Designing a minibinder against LptH

An aspartate sits in a loop just past the end of a strand in LptH, a lipopolysaccharide export protein from Pseudomonas aeruginosa, offering a binder both its backbone and its negative charge.

Target sequence: LPSDREQPIRVQADSAELDDKQGVAVYRGDVVVTQGSTKLTGNTVTLKQDKNGDIEVVTSVGKPAYYEQKPAPDKDVTKAYGLTIQYFVTQNRVVLIDQAKVIQEGNTFEGEKIVYDTQRQIVNAGRATGSQVTSPRPRIDMVIQPKKKAQ

Starting binder: GIWVTLSDGERVRISDILPEILREIVRPHPDDPARALAHIELYDGRSADFEVPKDEALDVIELRLRARN

Computed backbone of the complex, before any changes:
């Protein structure tokens, strides 16, 4: 939702370590991070602040890491998965790495790397740089559903 | 708020010293799942170890991140 950025960030974890000089927080143990409708989960989550103290990137590692967000009041929650998820908060960008999957309005996208624009709600599927798949050729699987009507 | 005794014996409220905290470590209490063990280190070298309810430990961390902004 557009108002998500105005909501407090809440973190649930078994343990945490914060270093103010580095601007880094590391959370471990069934981690759940929320901000409004945005939710990010994983085994280990790292928050990094920029020089101004704003959250720059949130990195989640899990089996899988999971992200969700409600893009608009009349749209279903967008769900995203990967072994690593990087959420670049101020750039409105989520990068899903390894075993990536996005489910958006009934459409399913899969691949080795997927980039999701949270503001424009655009999924760009791609292959992770430096990955080698010798056989069979990597495929991006996509299911497109008819546009959902208001009911 | 949470009161703690620093390594020099001074008792302080955590909310009053948030800008002075250099590092904070929170981990589960070994005997009580509803509690956490917290360790803080200040820029001036003082430190504290204390127990908190698990939900309050997460709130302390959230408050510190906000105070930096």
């Amino acid at each position: 939702l557009p108002s998500d950025r105005e909501q407090p960030i809440r973190v649930q974890a078994d343990s945490a370590e914060l270093d103010d000089k580095q601007g880094v927080a590391v959370y471990r143990g069934d981690v759940v991070v929320t901000q409004g409708s945005t939710k990010l989960t994983g085994n280990t989550v790292t928050l990094k602040q920029d020089k101004n103290g704003d959250i720059e990137v949130v990195t989640s590692v899990g089996k899988p890491a999971y992200y969700e967000q409600k893009p608009a009041p009349d749209k279903d929650v967008t769900k995203a998965y990967g072994l690593t998820i990087q959420y670049f908060v101020t750039q409105n960008r989520v990068v899903l790495i390894d075993q990536a999957k996005v489910i958006q309005e009934g459409n399913t996208f899969e691949g080795e790397k997927i980039v999701y624009d949270t503001q424009r709600q655009i999924v760009n599927a791609g292959r992770a740089t430096g990955s080698q798949v010798t056989s069979p050729r990597p495929r991006i699987d996509m299911v497109i559903q008819p546009k959902k009507k208001a009911q | 708020g949470i009161w703690v005794t620093l390594s020099d014996g001074e008792r302080v409220r955590i909310s009053d010293i948030l800008p002075e905290i250099l590092r904070e470590i929170v981990r589960p209490h070994p005997d009580d799942p509803a509690r956490a063990l917290a360790h803080i280190e200040l820029y001036d070298g003082r430190s504290a170890d204390f127990e908190v309810p698990k939900d309050e430990a997460l709130d302390v961390i959230e408050l510190r991140l906000r105070a930096r902004n």

That aspartate is target D20. Binder residues L22, E24 and V26, in strand 3, form backbone hydrogen bonds with target D20, L18 and A16, while helix 2 adds side-chain contacts. All structures here, and all verdicts on whether binding rises, falls or holds, are computed rather than measured. Substitutions are always in the binder, and each variant is compared with its parent, the best design so far.

Problem: Binder L22 pairs with target D20 and rests against K21, E24 pairs with L18, R27 grazes D14 and S15, and A34 has no lasting contact. What follows from L22I, E24L, R27E and A34E?

Solution: The prediction is about level, so the parent stays. The variant cannot be placed confidently on the target, leaving no contacts to interpret.

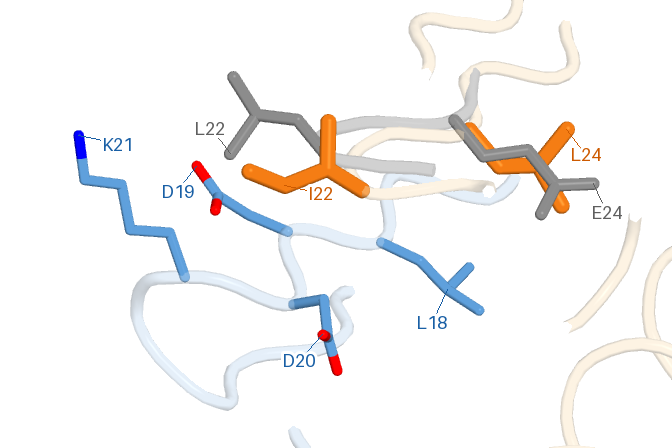
L22I and E24L are shown with old side chains gray, new ones orange and target L18, D19, D20 and K21 blue. Each close-up shows one of several predicted models, with close polar atoms joined by dashes; only those that persist from model to model count as bonds in the text.

Problem: What about L22W, Y43Q, L58M and R68Y? Binder L22, Y43 and R68 all engage target D20, R68 through a salt bridge, while L58 leans on target Q12.

Solution: Neither design comes out ahead, and the parent remains. W22 lies against target D19 and K21, M58 adds V11, and Y68 hydrogen-bonds to D20, but Q43 lets go. Added packing may offset lost polar contacts.

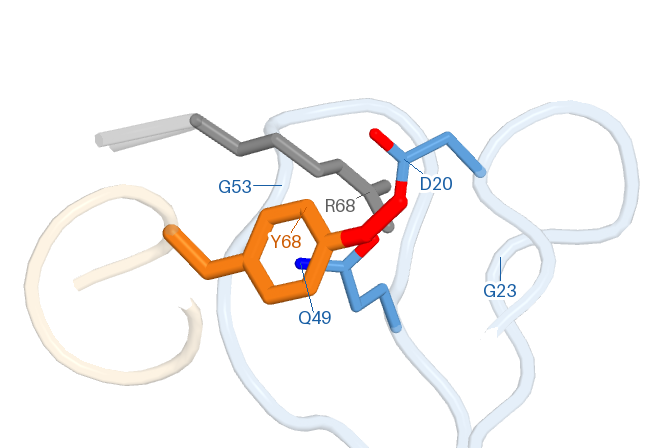
R68Y is shown with target D20, G23, Q49 and G53.

Problem: Binder K54 forms a salt bridge with target D14, I61 covers L18 and Y27, and N69 bonds to the G53 backbone. How do K54L, I61A and N69Y fare?

Solution: They come out behind in the prediction, with no reliable pose. Removing a charge and shrinking a hydrophobic contact could each loosen the helix's hold.

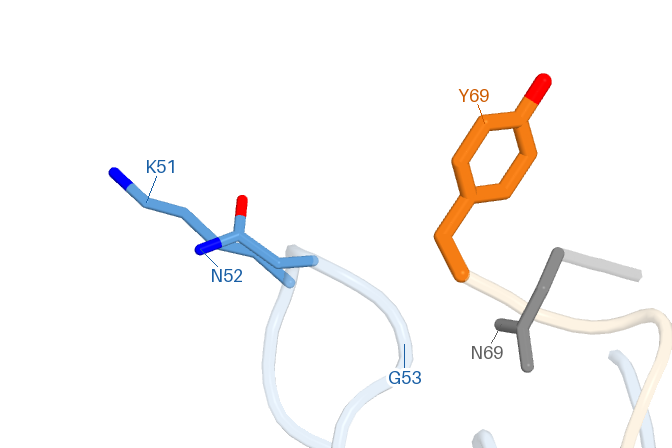
N69Y appears near target K51, N52 and G53, with the old binder laid onto the new pose.

Problem: What do V26L, K54S and R68S do, given that V26 pairs with target A16 and the basic residues meet target D14 and D20?

Solution: This variant falls behind, and its placement is uncertain. Serine cannot form either salt bridge, which may contribute.

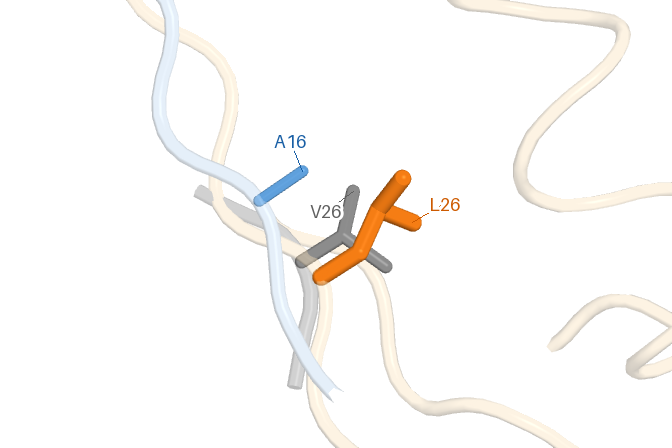
V26L is shown beside target A16.

Problem: Binder L22 touches target D20 and K21, I61 touches L18 and Y27, and R64 spans L18 and D20. Where do L22R, I61V and R64K lead?

Solution: The variant comes out far ahead in the prediction and becomes the parent. R22 keeps the backbone bond, V61 keeps its partners, and K64 both bridges to and lies against D20. Binder L58 gains target Y27, and L65 gains A25 and Q49. Smaller side chains may let the helix settle better, though no substitution is isolated.

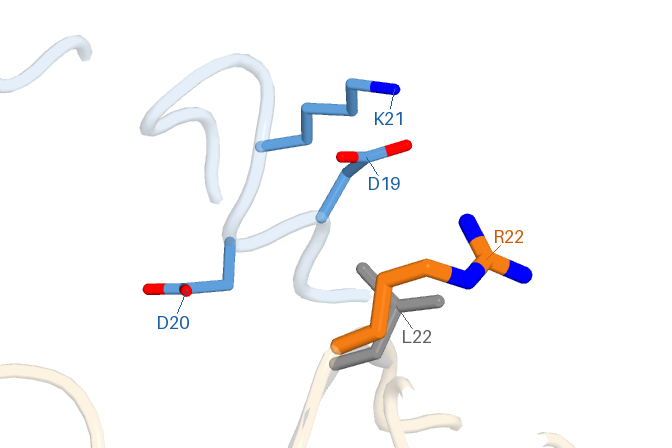
L22R is shown with target D19, D20 and K21.

Problem: With V26 paired to target A16 and V61 against target L18 and Y27, what comes of V26S and V61L?

Solution: The prediction puts them far behind. S26 keeps its backbone bond, but L61 moves to target L47 and Q49, and binder L58 leaves Q12 and A13. Leucine may displace the helix, and serine generally suits strands less well than valine.

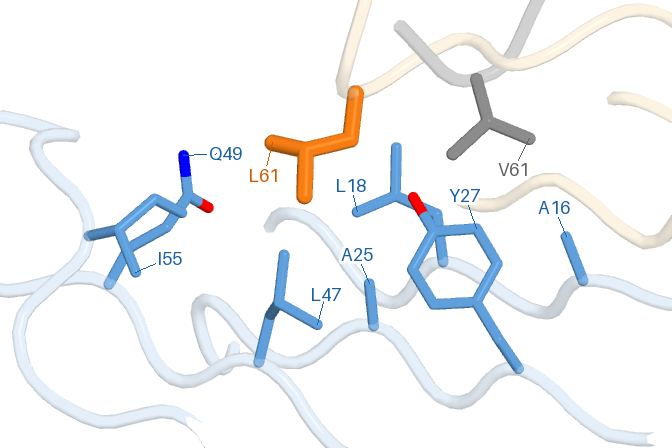
V61L is shown among target L18, Y27, L47 and Q49.

Problem: In this parent, K54 and R66 lack stable contacts, while L65 touches target L18, A25 and Q49. What is the effect of K54R, L65R and R66Q?

Solution: The variant comes out behind. R54 bridges to target D14, R65 lies on L18 and L47, and Q66 stays free. Binder Y43 and R68 lose contacts with D20, a possible cause.

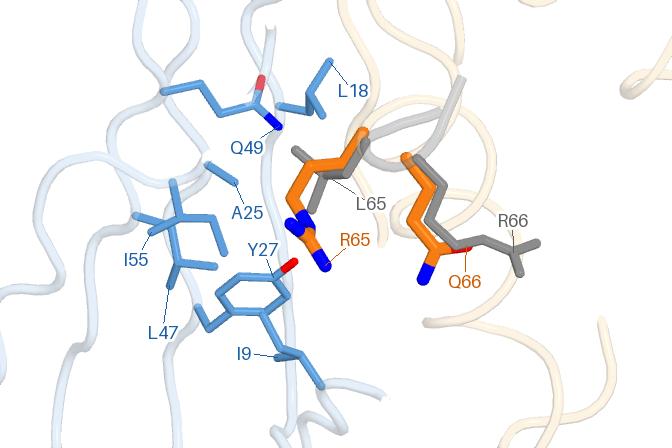
L65R and R66Q are shown with target L18, A25, L47 and Q49.

Problem: Binder R22 and E24 hold target D20 and L18 through the backbone. Do R22K and E24M matter?

Solution: Slightly ahead in the prediction, this variant becomes the parent. The backbone pairing persists, and binder R23 regains a salt bridge to target E17 that the starting design has. Removing a negative charge near this acidic stretch may help.

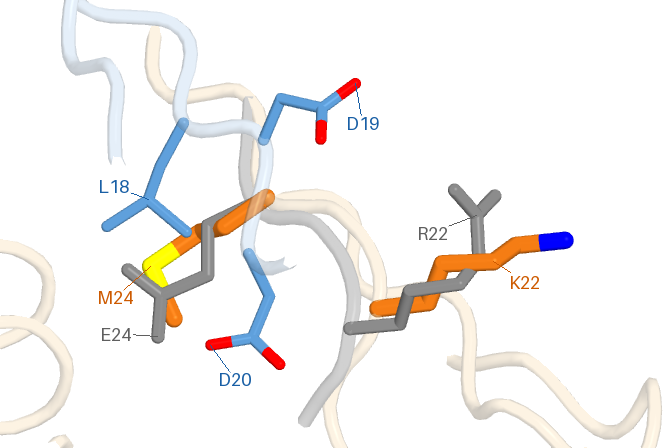
R22K and E24M are shown along target L18, D19 and D20.

Problem: Binder K22 pairs with target D20, V61 touches Y27, and D55 has no regular partner. How do K22P, D55A and V61I compare?

Solution: They land far behind, without a trustworthy pose. Proline lacks an amide hydrogen and may disrupt strand pairing, though the other substitutions could share the blame.

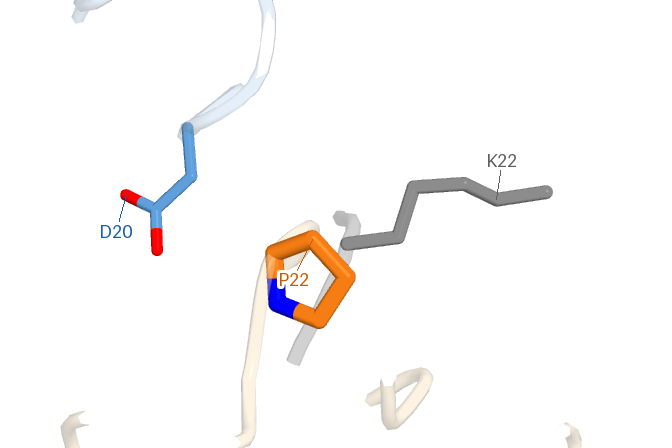
K22P is shown beside target D20.

Problem: What happens with K22R, M24Y, V26W and R68N? The strand positions pair with target D20, L18 and A16, and R68 holds D20 and Q49.

Solution: The result is far behind in the prediction, and no dependable pose emerges. Large rings may crowd the paired strands, while asparagine lacks arginine's reach and charge.

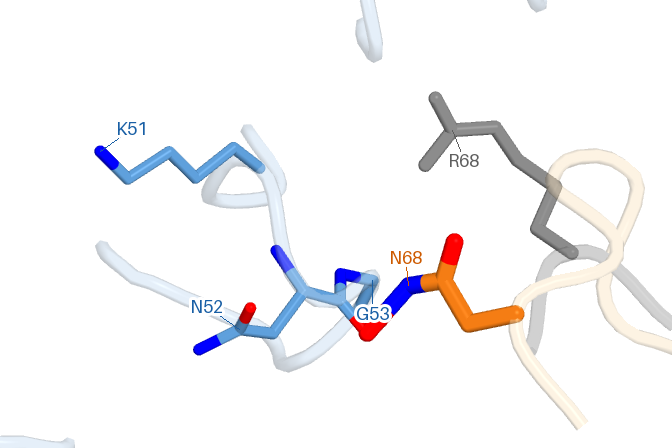
R68N appears near target K51, N52 and G53, with the old binder laid onto the new pose.

Problem: Binder K22 bonds to target D20, and P28 rests on D14. What do K22R and P28Y bring?

Solution: The pair comes out far behind. R22 keeps its bond and Y28 adds a backbone bond to D14, but binder L58 loses target V11, Q12 and A13. Since an earlier parent carries R22, tyrosine is the likelier cause, perhaps by shifting the helix.

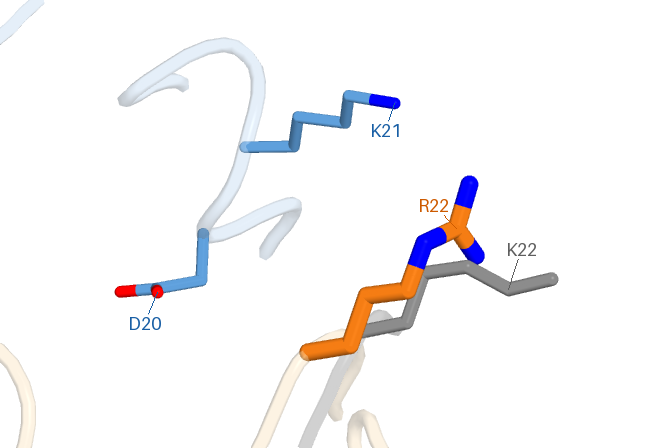
K22R is shown with target D20 and K21.

Problem: Binder K22 and M24 pair with target D20 and L18, L65 touches L18, A25 and Q49, and E56 makes no lasting contact. What of K22R, M24L, E56F and L65R?

Solution: This variant comes out ahead in the prediction and is the new parent. Strand pairing holds, and F56 stays off the target. R65 stretches across target L18, L47, Q49 and I55, and binder Y43 gains the K21 backbone, although R68 loses its D20 salt bridge. Arginine's long hydrocarbon stem may suit this patch, but L65R also occurs in a losing variant, so any benefit may depend on its companions.

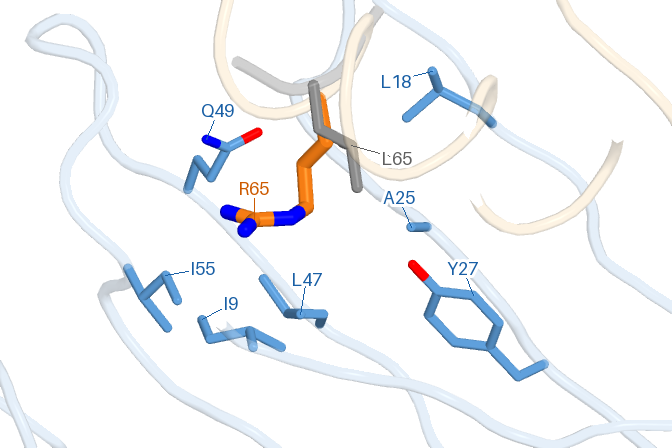
L65R is shown among target L18, L47, Q49 and I55.

Problem: Binder R23 and K54 bridge to target E17 and D14, while V26 and N69 bond to A16 and D20. How does a variant with R23L, V26M, K54G and N69H do?

Solution: It comes out far behind. L23 touches target D19 and M26 stays paired with A16, but the salt bridges vanish and H69 disengages. Lost charge pairing and a helix-weakening glycine are plausible reasons.

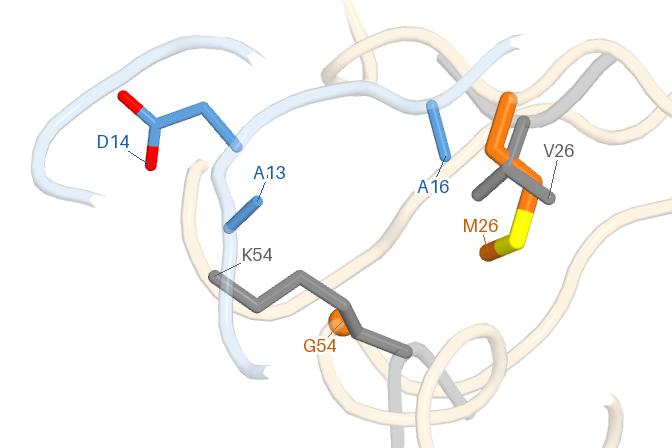
V26M and K54G are shown with target A13, D14 and A16.

Problem: Binder R27 only brushes target D14 and S15, and S47 has no persistent contact. What changes with R27E and S47T?

Solution: The prediction is roughly a tie, so the parent stays. The new residues are just as peripheral, which probably explains it.

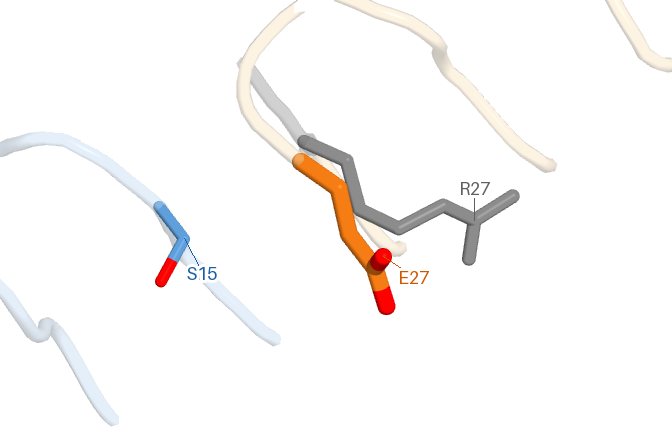
R27E is shown beside target S15.

The best design overall carries L22R, E24L, E56F, I61V, R64K and L65R, and comes out far ahead of the start, with a confidently predicted interface.

Final binder: GIWVTLSDGERVRISDILPEIRRLIVRPHPDDPARALAHIELYDGRSADFEVPKDFALDVVELKRRARN

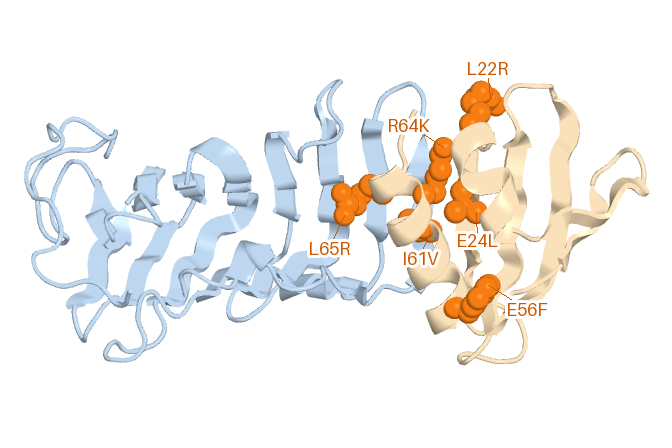
The whole final complex shows the target in pale blue, the binder in pale orange and side chains that differ from the start as orange spheres.

The predictions favor a binder strand whose positions 22, 24 and 26 pair with target D20, L18 and A16. Arginine or lysine suits 22, leucine or methionine 24, and valine 26, where every variant with a replacement falls behind. Along the helix, they favor compact valine at 61, against target Y27, and a long side chain at 65, over L18 and Q49. Positive residues at 23, 54 and 64 meet target E17, D14 and D20, and binder Y43, R68 and N69 add hydrogen bonds around D20.

Because substitutions come in groups, the warnings are inferences: avoid proline at 22, large rings at 26 or 28, alanine or leucine at 61, and stripping the positive charges that face the target's acidic residues.